# A minibinder against the small subunit of exodeoxyribonuclease 7

The target was the exodeoxyribonuclease 7 small subunit from Lactobacillales, or possibly one domain of it: MAEDKKSFEDNLKDLEDIVTNLENGNVPLEEAMENFKKGVSLSKKLEKTLSDAETTVTKIMQKDGSESTLEDKDNEGNE

The starting design was a 78-residue minibinder: MSEFEEELESLLERFSSSNDSVERIAAKIVEKVLKEGFSSALGLRLMIVFLLQVRRYAKDNPDQREKFERFLDEFLNQ

Let's begin with the site. The target offered a largely helical surface, with a hydrophobic stretch running through V19, L22, L29, M33, F36 and V40, bordered by charged residues such as E23, K44 and E47. The binder laid its third helix along this stretch, supported by its second and fourth. Every structure and every effect on binding here was a computational judgment rather than a measurement.

## The third helix and its flanks

Round one made S39P and L42I, and under this variant the predicted interaction was essentially unaffected. The binder's S39 had hydrogen-bonded to target E47, which proline only grazed, while isoleucine kept leucine's contacts with target L15 and E16. Those hydrogen bonds seemed dispensable. As after every tie, the mutations were set aside.

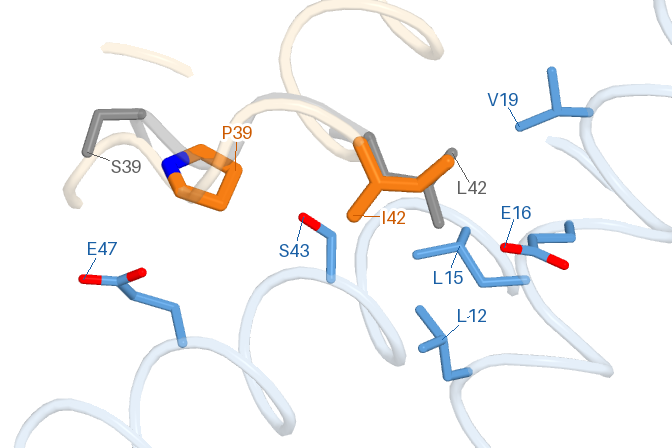
L42I and S39P near target L15, E16, S43 and E47, with old side chains gray, new ones orange and target residues blue. Only one of the repeated predictions is pictured each time, with dashes for its possible hydrogen bonds; the text counts only contacts that most of the models share.

In round two, the computed effect of L46K with F75A was severely detrimental. Binder L46 had nestled among target V19, F36, G39 and V40, and F75 had rested against F36 and K37. The variant could not be placed reliably. Burying a charge and removing a ring were both plausible causes.

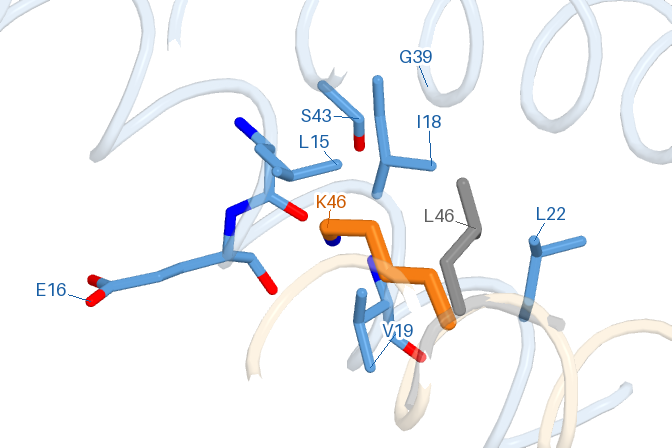
L46K, overlaid on the earlier pose, among target V19, L22, G39 and S43.

Round three's F38M and Q53V had no appreciable effect on modelled binding. In the binder's loop, methionine kept target S43 but let go of V40. Valine still touched target L22, without glutamine's hydrogen bonds to the backbone of L22 and E23.

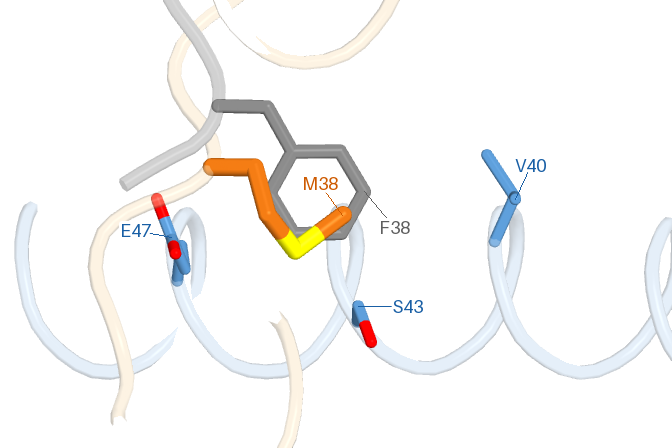
F38M beside target V40, S43 and E47.

Round four's variant, F50A with F75N, was predicted to be a far weaker binder than the start. Both original rings had pressed on target F36, with F50 also reaching M33. No trustworthy pose emerged, but the small replacements probably left that greasy patch poorly covered.

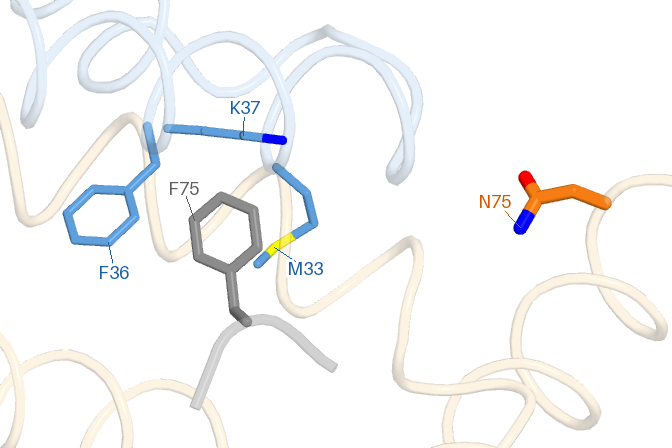
F75N, overlaid on the earlier pose, near target M33, F36 and K37.

Once round five made Y57F and F75Y, the computed interaction was preserved. Binder position 57 lost its hydrogen bond to the target's V27 backbone and its contact with L29, but kept A32. Tyrosine at 75 still met target F36 and K37, suggesting that either ring could serve there.

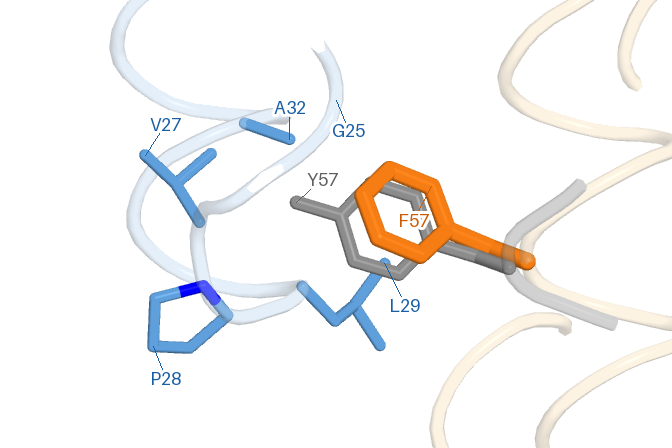
Y57F beside target V27, L29 and A32.

## The charged rim

Under round six's L42R and Q78W, the modelled interaction was disfavored. Binder L42 had lain against target L15 and E16, while the terminal Q78 merely brushed K37. Arginine may have suited the leucine patch poorly despite the nearby glutamate, but the pose was uncertain and tryptophan could have contributed.

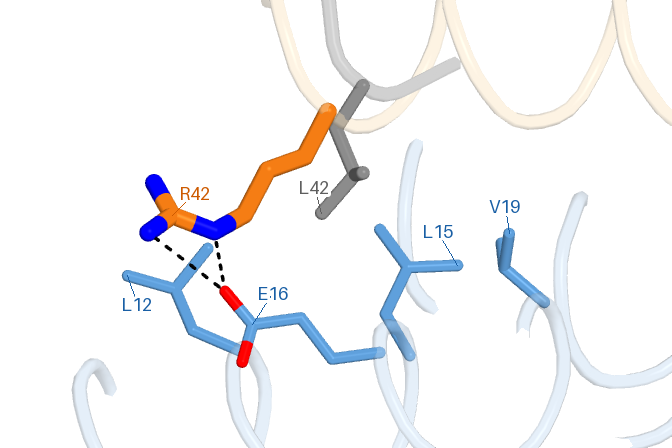
L42R near target L12, L15, E16 and V19.

The predicted effect of R45I with Q78V, in round seven, was detrimental. Binder R45 had done two jobs, leaning on target V19 and forming a salt bridge with E23. Isoleucine could not supply that charge, a possible explanation, though the variant had no dependable pose and position 78 had changed too.

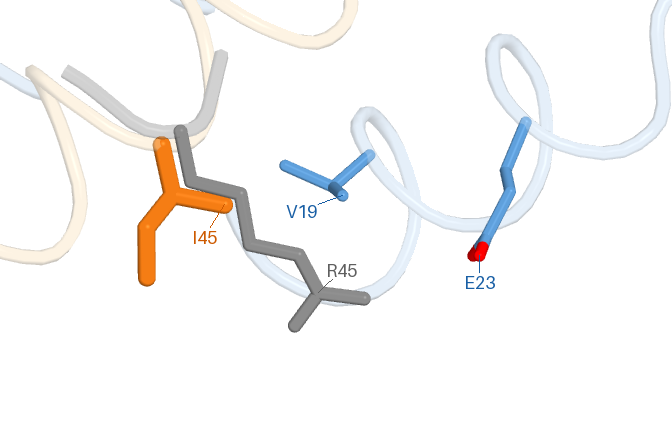
R45I beside target V19 and E23.

In round eight, E36D and L42M left expected binding about the same. The shorter aspartate kept the salt bridge to target K44, and methionine touched target L15, E16 and now V19. So binder position 42 appeared to accept several hydrophobic shapes.

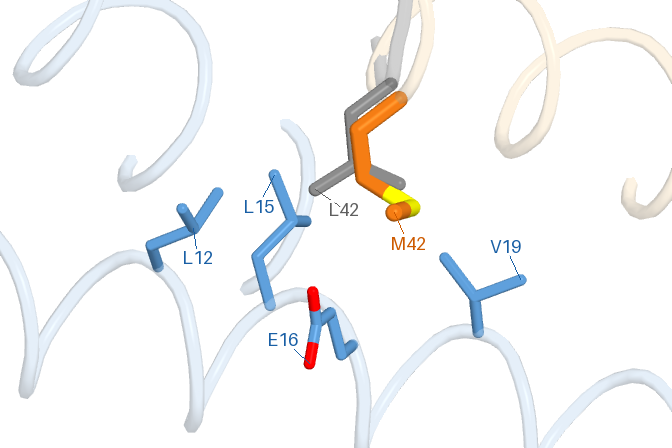
L42M among target L12, L15, E16 and V19.

## Around target L29 and F36

Round nine's variant, V54T with Q64N, was a stronger predicted binder than the start. Neither original residue had steadily touched the target. Now binder N64 met target L29, while T54 still made no lasting contact. Elsewhere, binder F71 gained target K37 and binder L72 lost M33. Perhaps the fourth helix had settled differently, but neither mutation could be credited alone. Both went forward in the best design so far.

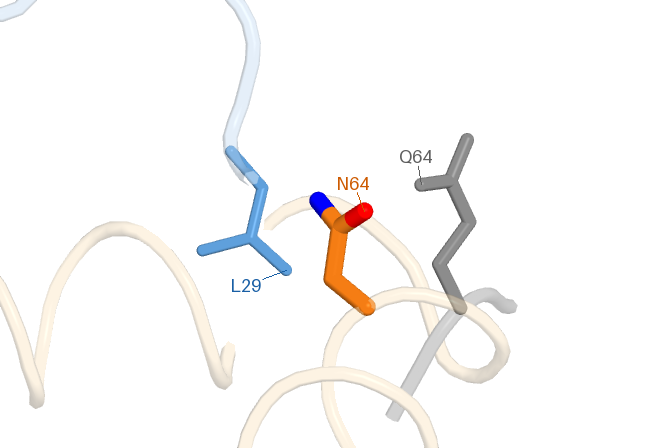
Q64N beside target L29.

With round ten's M47Q and R56Q added, the modelled interaction held at that new level. Binder position 47 now only skimmed target F36, which binder V33 picked up. R56 had by then only grazed the target's loop around G25, so it probably had little to lose.

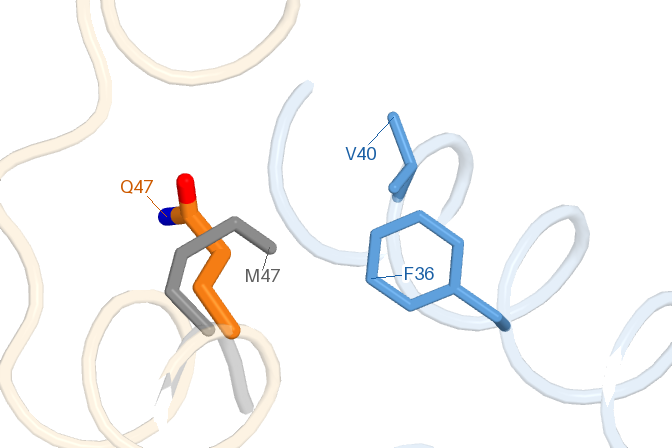
M47Q near target F36 and V40.

Under round eleven's F50K and F68E, the interaction was predicted to be strongly disfavored. Binder F50 had covered target F36, and F68 had covered L29 and M33. No reliable arrangement was found. Charged groups are costly to strip of water, and this nonpolar surface presumably offered little in return.

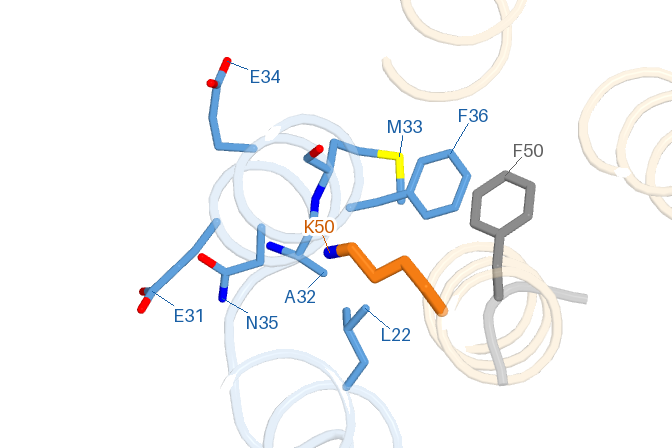
F50K, overlaid on the earlier pose, near target L22, A32, M33 and F36.

## Around target L22 and the neighboring helical surface

Round twelve combined N19P, K28Q, F38V and V49A, and the computed effect was favorable. Binder positions 19 and 28 had no stable target contact before or after. The smaller V38 still met target S43, A49 still met L22 and E23, and binder V33 gained F36. Trimming may have eased the fit, though the contacts did not settle why. All four mutations joined the best design so far.

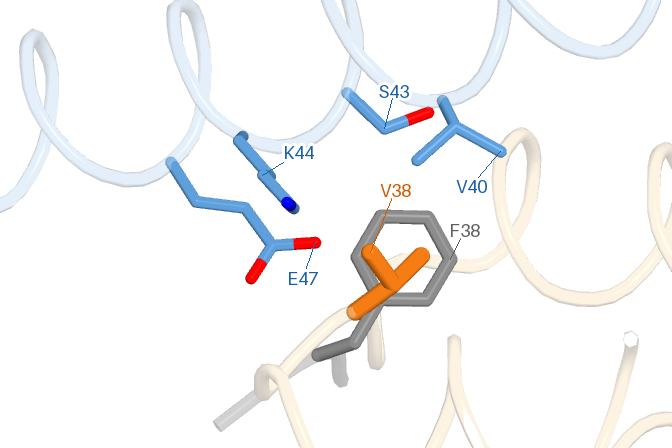
F38V beside target V40, S43, K44 and E47.

Q53E and Y57L, in round thirteen, made no real difference to predicted binding. Both binder positions gave up their hydrogen bonds to the target backbone, yet glutamate stayed against target L22 and G25, and leucine against L29. As in rounds three and five, those bonds looked optional.

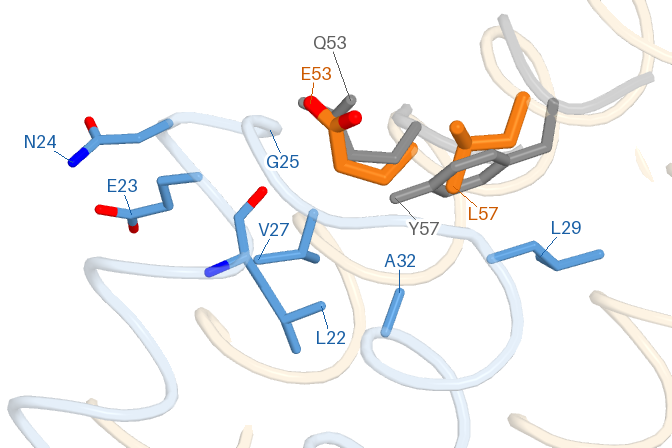
Q53E and Y57L near target L22, G25, V27 and L29.

Set against the best design so far, round fourteen's variant with V38T, G43L, R45Y and F71V was a much weaker binder in the predictions. On the binder, T38 slipped off target S43, while L43 pressed against V40 and S43. Y45 kept target V19 but traded the E23 salt bridge for a hydrogen bond, and V71 kept M33 but lost F36 and K37. Binder A49 also came away from target L22 and E23. Added bulk at 43 may have wedged the helix outward, although the lost charge or ring could have mattered as much.

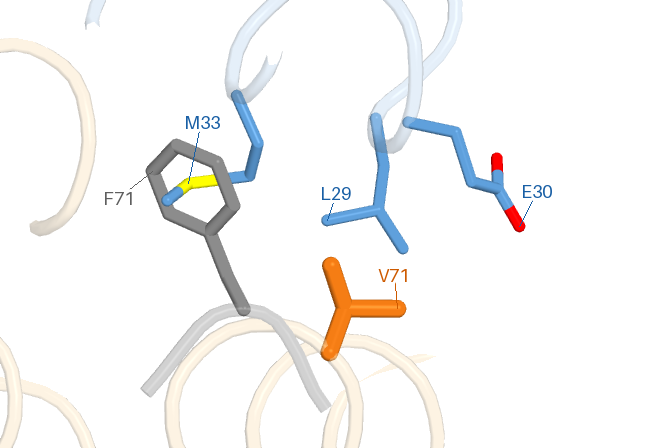
F71V, with the old binder overlaid on the new pose, near target L29, E30 and M33.

Once round fifteen made L46M and Y57F, the expected interaction was maintained. Methionine lost target V19 but kept F36, G39 and V40, and phenylalanine kept target P28, L29 and A32 without the bond to V27. Recall the lysine of round two: the contrast was consistent with binder position 46 needing a nonpolar side chain.

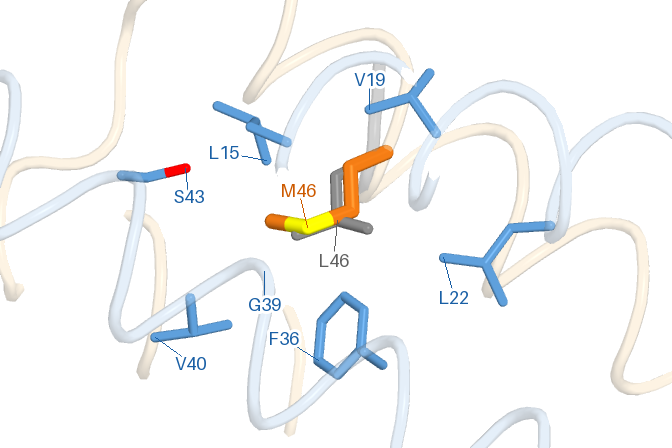
L46M among target V19, F36, G39 and V40.

Under round sixteen's V30K and A49E, the computed interaction was heavily disfavored, and no credible pose remained. Binder A49 had sat against target L22 and E23, where glutamate might have been both crowded and repelled. Binder V30 had scarcely reached target F36, so lysine there may instead have disturbed the binder's own fold.

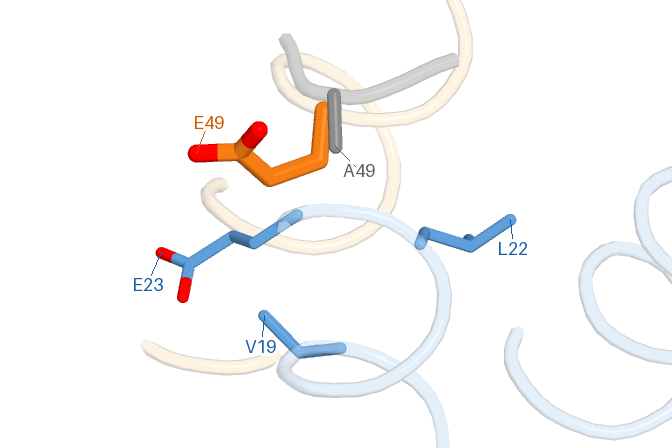
A49E beside target V19, L22 and E23.

In round seventeen, the predicted effect of M1S with L52R was strongly favorable, and both were kept. Neither binder position, one at the N-terminus and one in the third helix, steadily touched the target before or after. Binder L42 gained target V19, and Q53 lost its hydrogen bond to the target's E23 backbone. These small shifts did not explain so large a gain.

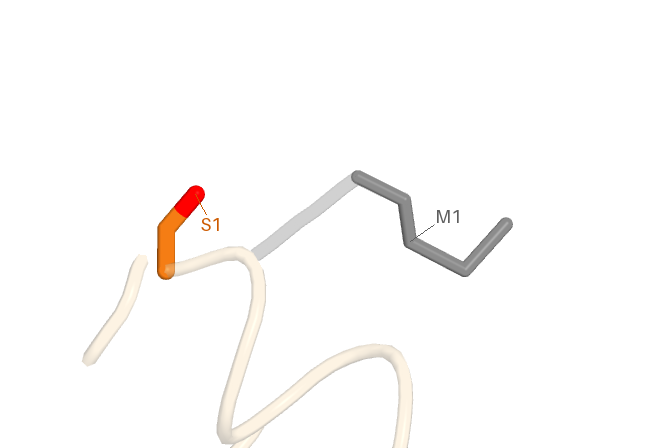
M1S, with the old binder overlaid on the new pose and no target residue close enough to draw.

## The interface as a whole

The best design overall carried M1S, N19P, K28Q, F38V, V49A, L52R, V54T and Q64N. It had a confidently modelled interface and was predicted to bind far better than the start.

Its sequence was: SSEFEEELESLLERFSSSPDSVERIAAQIVEKVLKEGVSSALGLRLMIAFLRQTRRYAKDNPDNREKFERFLDEFLNQ

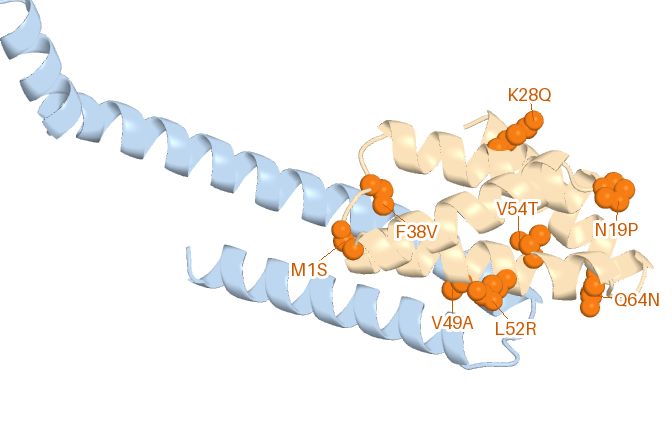
The final complex, with the target pale blue, the binder pale orange and side chains that differ from the start as orange spheres.

So what did this target want? Mutations always came in groups, which makes each positional lesson an inference. The predictions favored a hydrophobic center: leucine or methionine at binder position 46, and aromatic rings at 50, 68, 71 and 75 covering target L29, M33, F36 and K37. At the rim, they favored a nonpolar residue at binder position 42, arginine at 45 facing target E23, and small residues at 43 and 49. Either acid served at binder position 36, opposite target K44, and the hydrogen bonds from binder positions 39, 53 and 57 were negotiable.

The things to avoid, by these predictions, were charges on the hydrophobic face, shrinking the central rings, removing the positive charge opposite target E23, and crowding that glutamate with another acid.